User: The target is a core-binding (CB) domain-containing protein from Pseudonocardia, and the binder is an antibody Fv.

Target sequence: MEPQPVTEDPAGPADGVTNRLEPYVAWLATQIGDEATRRRYREVAEAFLRFSAADRGAPGTRGQRFVVAHRDRAAPETTRAAMDRLVEYDAVVRCTLPFDT

Starting antibody: VH: QVQLVQSGAEVKKPGASVKVSCKGSGYNFDGYHIHWVRQAPGQRLEWIGEINPLFVFTKYNQKFKGRVTLTVDISASTAYMELSSLRSEDTAVYYCARLLLLRNLSGDADIWGQGTLVTVSS VL: DVVMTQSPLSLPVTPGEPASISCRSSQSLLANNGINALNWYLQKPGQSPQLLIYGASNRFSGVPDRFSGSGSGTDFTLKISRVEAEDVGVYYCMQALQGPLTFGQGTKVEIK

In silico complex, binder last:
């Protein structure tokens, strides 16, 4: 049984996080059929962006520190699975940078 | 119009640090990697590293490992490169770039900043 | 690191004549998607580099059709069918297959 997120007011367009993640969410839809899983991964990505904006620690440990910091919202293994998809997406974007036929 | 505008020239002494800024405009800044490339006088172009502005994921040329840090300020659409422990051989023009590495249907852009001269001399 | 070797390093040309620049990589640049990850740039005097050719053979938007790229694997060529005065500068090949991204030494094209 997947943990349910705490209800929150959505971060509105004012911080731009949701709009900036639209390409990632579109990519997730090509990879994962389960909408609840996609929603959960999007929420983790949004939280990671907000964590990263406030983070003053070493960049190399940011992902691990985020997993620890996010444990009150989701189990570490769930958060790490979502973060693995972000890393996969970054590799796709880096390897292909807006690519067409 | 899409452009990358860099901070001005710097003169530094050996052992100091320098931080070069690169402001993007005219496009969705966090949708593309920013690369950093330098060119010492009369030398070939040399890749320093890249950053994904959205997730702040970085890759570095191992030659610069430990001396270079790439960061972004998304709200300012600005990337930064900081190079520490400067030596005379770090004298170069430093470029930021949004590189076109593969074909693109739209937003087909390869954009370089104007370059920032960093001079390291005693 | 993938080593990129250009020849010649200096190429004096007469306007209106063709020019040809060779770039060789220490390993194949053919990616799994069938694209050769090789770009050509021109750096005019006092300017930032500008993209001419990407994926070994595709002209970037706005690049005149006198520029063409060819080759595959480890051997690549940039050709200028009729050199013009505005074509002077240093030409670089760059591999984009794997990090670190690496450039050739450059070929300085100048009017003789």
């Amino acid at each position: 049984m997947e943990p349910q997120p705490v209800t929150e007011d959505p971060a509105g367009p004012a911080d731009g996080v949701t709009n900036r993640l639209e390409p990632y969410v579109a990519w997730l839809a090509t990879q994962i059929g389960d909408e609840a899983t996609r929603r959960r991964y999007r929420e983790v990505a949004e939280a990671f962006l907000r964590f990263s904006a406030a983070d003053r620690g070493a960049p190399g440990t940011r992902g691990q520190r985020f997993v620890v910091a996010h444990r009150d919202r989701a189990a570490p293994e769930t958060t790490r699975a979502a973060m693995d998809r972000l890393v996969e997406y970054d590799a796709v974007v880096r390897c292909t940078l807006p690519f067409d036929t | 119009q899409v452009q990358l505008v860099q901070s001005g020239a710097e003169v530094k002494k050996p052992g100091a640090s320098v931080k070069v800024s690169c402001k993007g405009s005219g496009y969705n800044f966090d949708g593309y990697h920013i690369h950093w490339v330098r060119q010492a006088p009369g030398q070939r172009l040399e890749w320093i590293g890249e950053i994904n502005p959205l997730f702040v994921f970085t890759k570095y040329n191992q030659k610069f490992k430990g001396r270079v840090t790439l960061t972004v300020d998304i709200s300012a659409s600005t990337a930064y490169m900081e190079l520490s422990s400067l030596r005379s051989e770090d004298t170069a023009v430093y470029y930021c770039a949004r590189l076109l590495l593969l074909r693109n249907l739209s937003g087909d852009a390869d954009i370089w900043g104007q370059g920032t001269l960093v001079t390291v001399s005693s | 690191d993938v080593v990129m070797t250009q020849s010649p390093l200096s190429l004096p040309v007469t306007p209106g004549e063709p020019a040809s620049i060779s770039c060789r990589s220490s390993q194949s640049l053919l990616a799994n998607n069938g694209i050769n990850a090789l770009n050509w740039y021109l750096q005019k005097p006092g300017q930032s580099p500008q993209l001419l050719i990407y994926g070994a053979s595709n002209r970037f938007s706005g690049v005149p059709d006198r520029f063409s790229g060819s080759g595959s694997g480890t051997d690549f060529t940039l050709k200028i069918s009729r050199v013009e005065a505005e074509d002077v500068g240093v030409y670089y090949c760059m591999q984009a297959l794997q990090g670190p991204l690496t450039f050739g030494q450059g070929t300085k094209v100048e009017i003789k």

What is the site like?

Model: It is mostly helical, mixing hydrophobic target residues such as F48, L49 and L86 with charged R20, R62, D90 and R94, beside loop residues C95, T96 and P98. All structures and changes in binding here come from computation, not measurement. Numbering runs sequentially along each chain.

User: How does a candidate with heavy-chain L54D and V56E fare?

Model: The starting antibody has no reliable placement on the target, so the contacts of these CDR-H2 residues are unknown. The candidate scores below the parent sequence and is also unplaced. The loop may tolerate acids poorly in place of hydrophobic side chains.

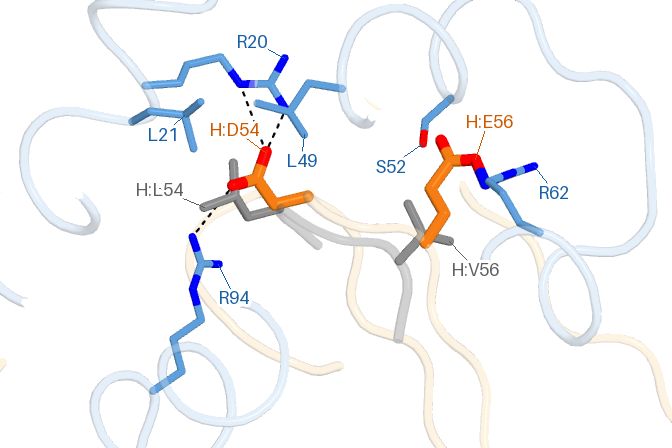
Heavy-chain L54D and V56E, with old side chains gray, new ones orange and target residues, including R20, L49 and R62, blue. Each close-up shows one of several predicted models, with close polar atoms joined by dashes; the text counts only contacts that most of the models share.

User: What about heavy-chain N52Q?

Model: This lengthens a CDR-H2 amide with unknown partners. It is expected to reduce affinity, and placement stays too uncertain to say why.

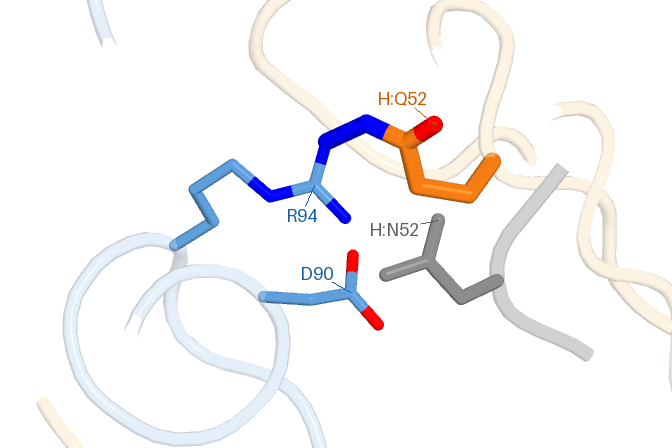
Heavy-chain N52Q with target D90 and R94.

User: And heavy-chain H33Q with R103Y?

Model: These remove a CDR-H1 ring and a CDR-H3 charge, neither with known contacts. The candidate scores below the parent sequence. Its position is unresolved, and either edit could be responsible.

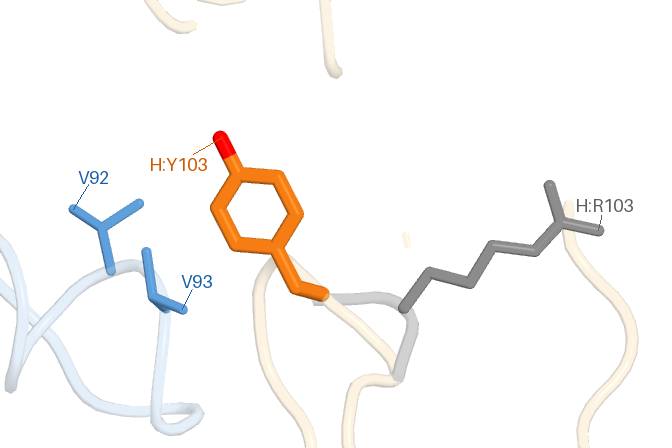
Heavy-chain R103Y with target V92 and V93, the old binder overlaid on the new pose.

User: Heavy-chain E50W with N52R?

Model: Both enlarge CDR-H2 residues whose partners are undefined. Predicted affinity falls, again without a dependable pose. Added bulk or the more positive charge might be the cause.

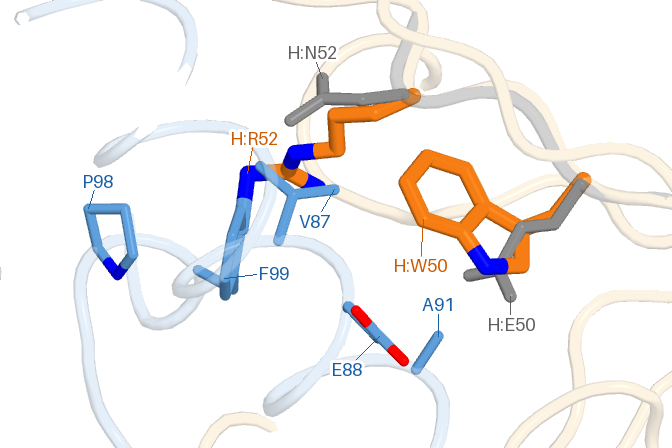
Heavy-chain E50W and N52R with target V87, E88 and F99, the old binder overlaid on the new pose.

User: How about heavy-chain N52H and F55I?

Model: CDR-H2 gains one ring and loses another, at positions without assigned contacts. The pair scores below the parent sequence, with no trustworthy structure to explain it.

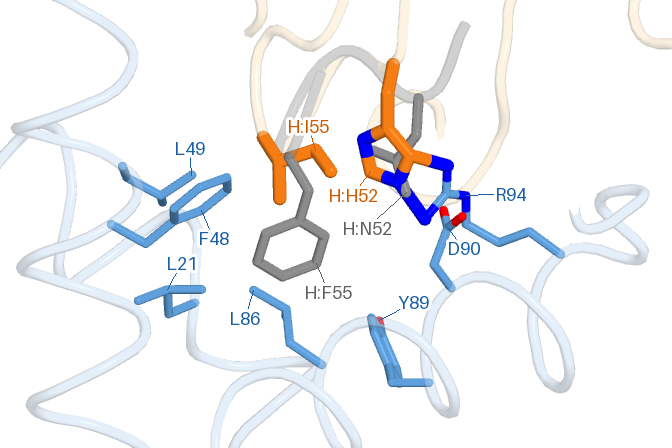
Heavy-chain F55I and N52H with target F48, L86, Y89 and D90.

User: What does heavy-chain E50Y do?

Model: An aromatic ring replaces the acid, whose partners remain unknown. This is expected to reduce affinity. The pose is uncertain, but both candidates that replace E50 fall behind, hinting that its size or charge matters.

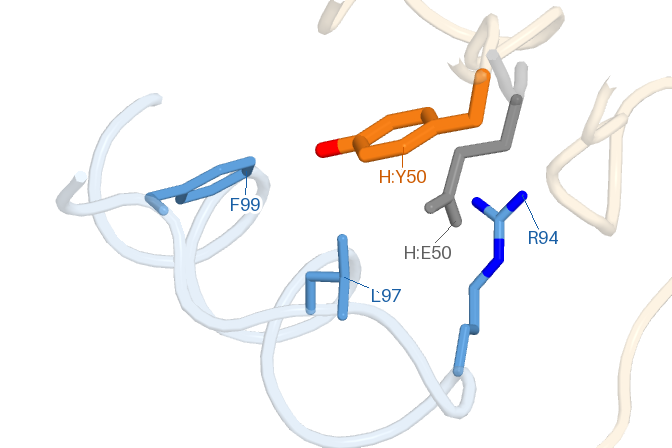
Heavy-chain E50Y with target R94, L97 and F99.

User: And heavy-chain Y32F plus F57R?

Model: CDR-H1 loses a hydroxyl and CDR-H2 trades a ring for a charge, with the original contacts unknown. The candidate scores below the parent sequence. It has no reliable pose, and the two effects cannot be separated.

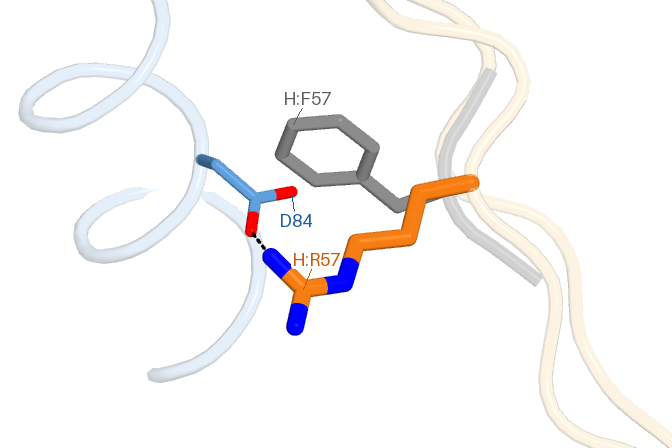
Heavy-chain F57R with target D84, the old binder overlaid on the new pose.

User: Heavy-chain L101M?

Model: A CDR-H3 leucine with undefined contacts becomes a more flexible hydrophobic residue. Predicted affinity is about unchanged and placement remains unclear. The starting antibody stays the parent sequence.

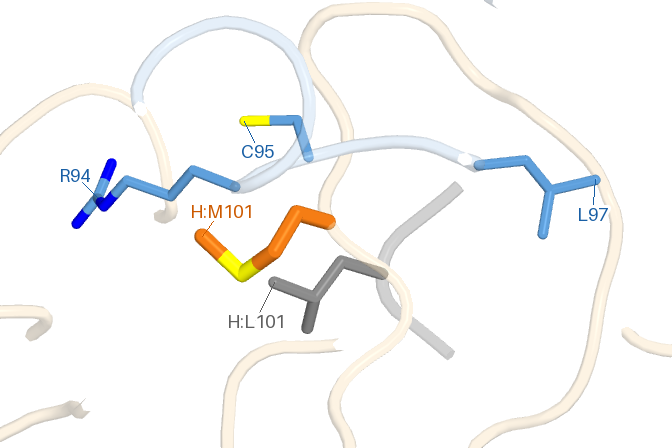
Heavy-chain L101M with target R94, C95 and L97.

User: What happens with heavy-chain N104R?

Model: A CDR-H3 amide without known partners becomes long and positively charged. The candidate scores above the parent sequence and replaces it. The antibody's contacts can now be read, but R104 makes no lasting one, so they leave the gain unexplained.

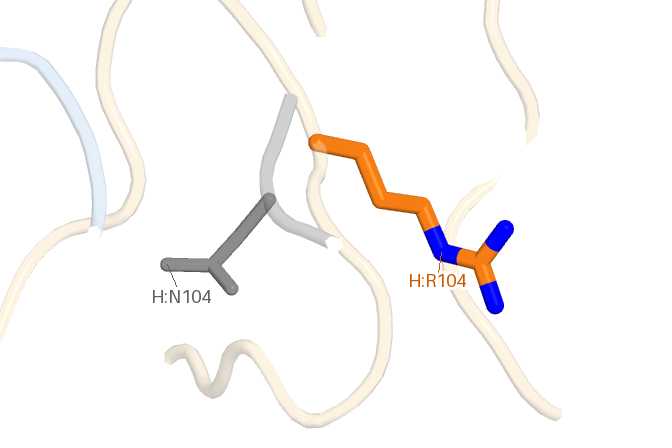
Heavy-chain N104R, the old binder overlaid on the new pose, with no target residue near enough to draw.

User: How about heavy-chain L54S?

Model: L54 rests against target R20 and L49. With serine, the modelled interface deteriorates sharply and the pose becomes unreliable. A small polar group probably cannot replace leucine's hydrophobic packing.

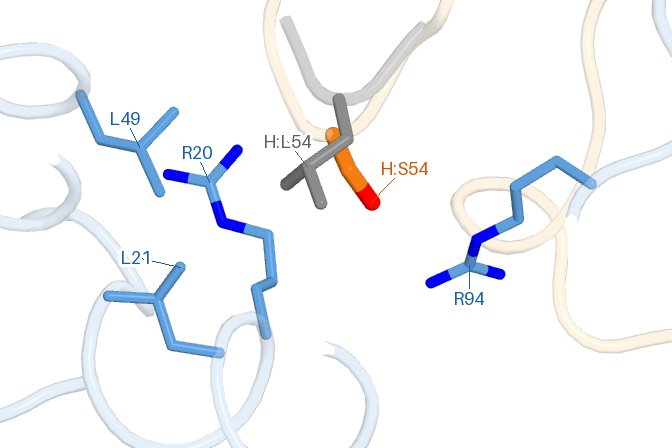
Heavy-chain L54S with target R20, L21 and L49.

User: Heavy-chain H33R with V56S?

Model: H33 hydrogen-bonds to target D90 and lies against target R94, while the V56 backbone hydrogen-bonds to target R62. The candidate scores far below the parent sequence and loses its defined placement. Arginine may crowd or repel target R94, though V56S could contribute.

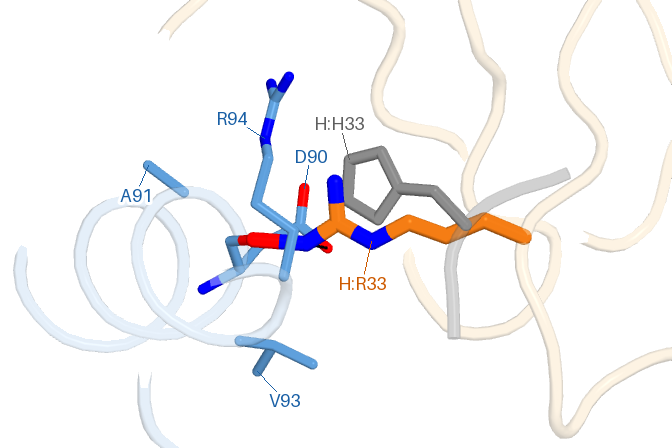
Heavy-chain H33R with target D90, V93 and R94.

User: And heavy-chain F57L with L101G?

Model: F57 nestles against target F48, L86, V87 and D90, and L101 meets target R94. Together the edits are expected to reduce affinity greatly. No dependable pose remains, plausibly because both shrink the packing surface.

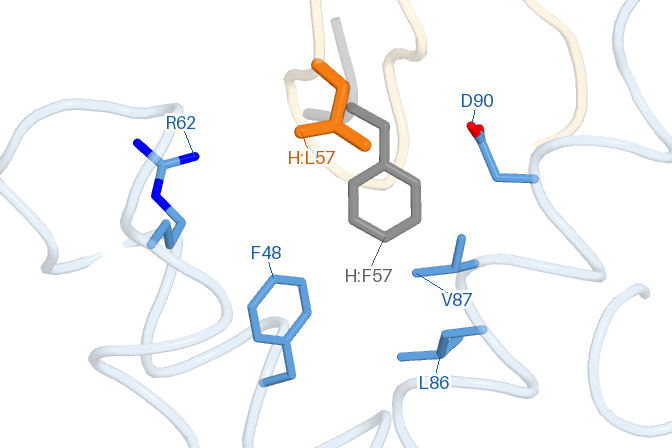
Heavy-chain F57L with target F48, L86, V87 and D90.

User: What about heavy-chain R103N?

Model: R103 only grazes target C95. The modelled interface deteriorates severely, leaving placement uncertain. So light a contact does not explain so large a loss.

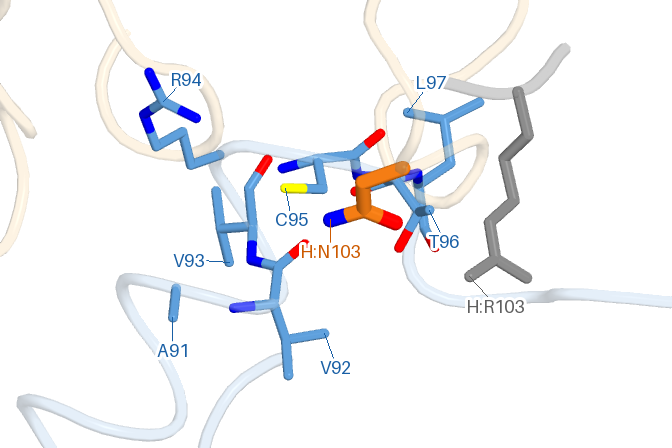
Heavy-chain R103N with target R94, C95 and T96, the variant overlaid on the earlier pose.

User: Heavy-chain L102M and L105P?

Model: In CDR-H3, L102 brushes target C95 and L105 has no consistent partner. The modelled interface improves, and both edits enter the parent sequence. M102 lightly touches target C95 and T96, while P105 holds no contact. Methionine's reach or proline's rigidity might help, but neither is isolated here.

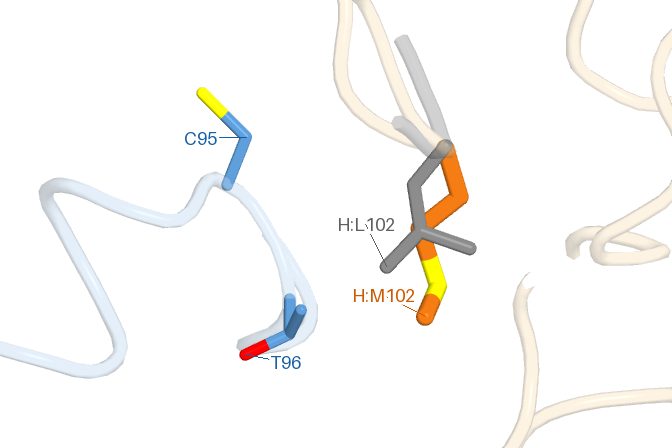
Heavy-chain L102M with target C95 and T96.

User: How does light-chain G99L fare?

Model: This CDR-L3 glycine has no stable target contact. The edit is expected to enhance affinity and is carried forward. Leucine lies against target R94 and the pose shifts. Heavy-chain H33 gains packing with target D90, and heavy-chain K59 no longer sits near the like-charged target R94, although heavy-chain E50 now approaches another acid, target D90. The added packing and relieved repulsion may outweigh that cost.

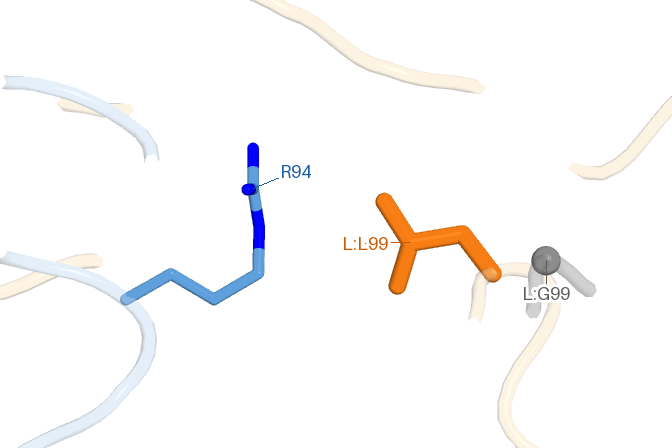
Light-chain G99L with target R94.

User: And heavy-chain N52G with D108T?

Model: N52 hydrogen-bonds to target D90, whereas D108 in CDR-H3 has no regular partner. The candidate scores far below the parent sequence and cannot be placed reliably. Losing the hydrogen bond is a plausible cause, though D108T might also disturb its loop.

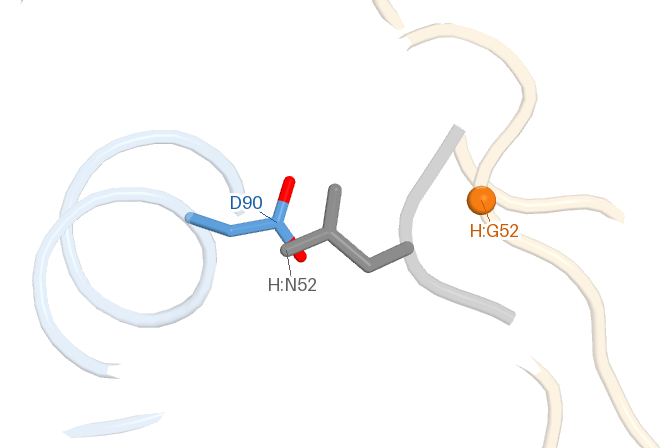
Heavy-chain N52G with target D90.

User: What about heavy-chain P105I?

Model: P105 makes no sustained contact. The candidate scores about level with the parent sequence, so proline stays. I105 meets target F99 and heavy-chain L101 gains contact with target C95, suggesting that extra packing here adds little.

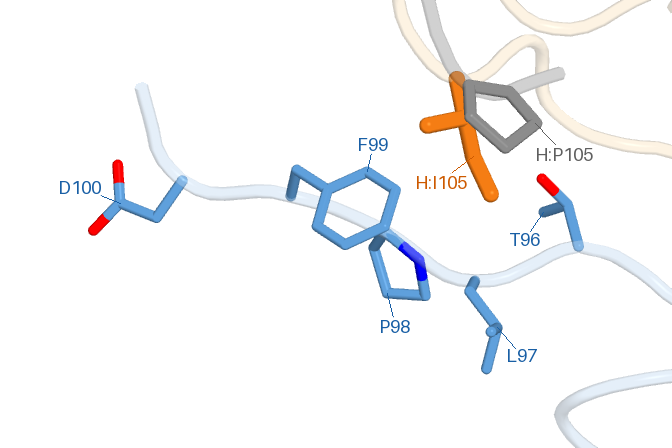
Heavy-chain P105I with target L97, P98 and F99.

User: Which design ranks highest overall?

Model: The one with heavy-chain L102M, N104R and L105P and light-chain G99L. It scores far above the start, with a confidently predicted interface.

Its sequence: VH: QVQLVQSGAEVKKPGASVKVSCKGSGYNFDGYHIHWVRQAPGQRLEWIGEINPLFVFTKYNQKFKGRVTLTVDISASTAYMELSSLRSEDTAVYYCARLLLMRRPSGDADIWGQGTLVTVSS VL: DVVMTQSPLSLPVTPGEPASISCRSSQSLLANNGINALNWYLQKPGQSPQLLIYGASNRFSGVPDRFSGSGSGTDFTLKISRVEAEDVGVYYCMQALQLPLTFGQGTKVEIK

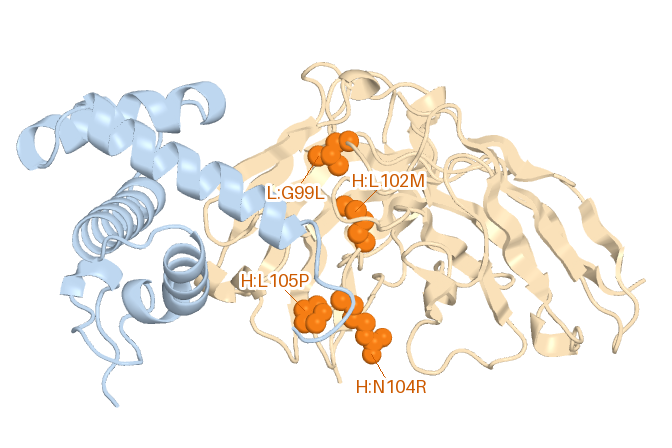
The final complex, target pale blue and binder pale orange, with side chains that differ from the start as orange spheres.

User: What does this target want from a binder?

Model: The predictions favor a hydrophobic heavy-chain CDR-H2 over the target's helices. Heavy-chain L54 covers target R20 and L49; heavy-chain F55 meets target L21, F48, L49, L86 and Y89; and heavy-chain F57 meets target F48, L86, V87 and D90. The backbone at heavy-chain 55 and 56 hydrogen-bonds to target R62.

Around that patch, they favor matched polar groups. Heavy-chain H33 and N52 hydrogen-bond to target D90, while heavy-chain D30 and E50 form salt bridges with target R20 and R94, respectively. Leucine at light-chain 99 adds packing against target R94. Heavy-chain M102 and R103 reach target C95 and P98, and arginine is preferred to asparagine at heavy-chain 103 and 104 for reasons the contacts leave open.

The single edits argue against a small polar residue at heavy-chain 54, a longer amide at 52 and an aromatic ring at 50. Less directly, the paired edits argue against replacing heavy-chain H33, F55 or F57.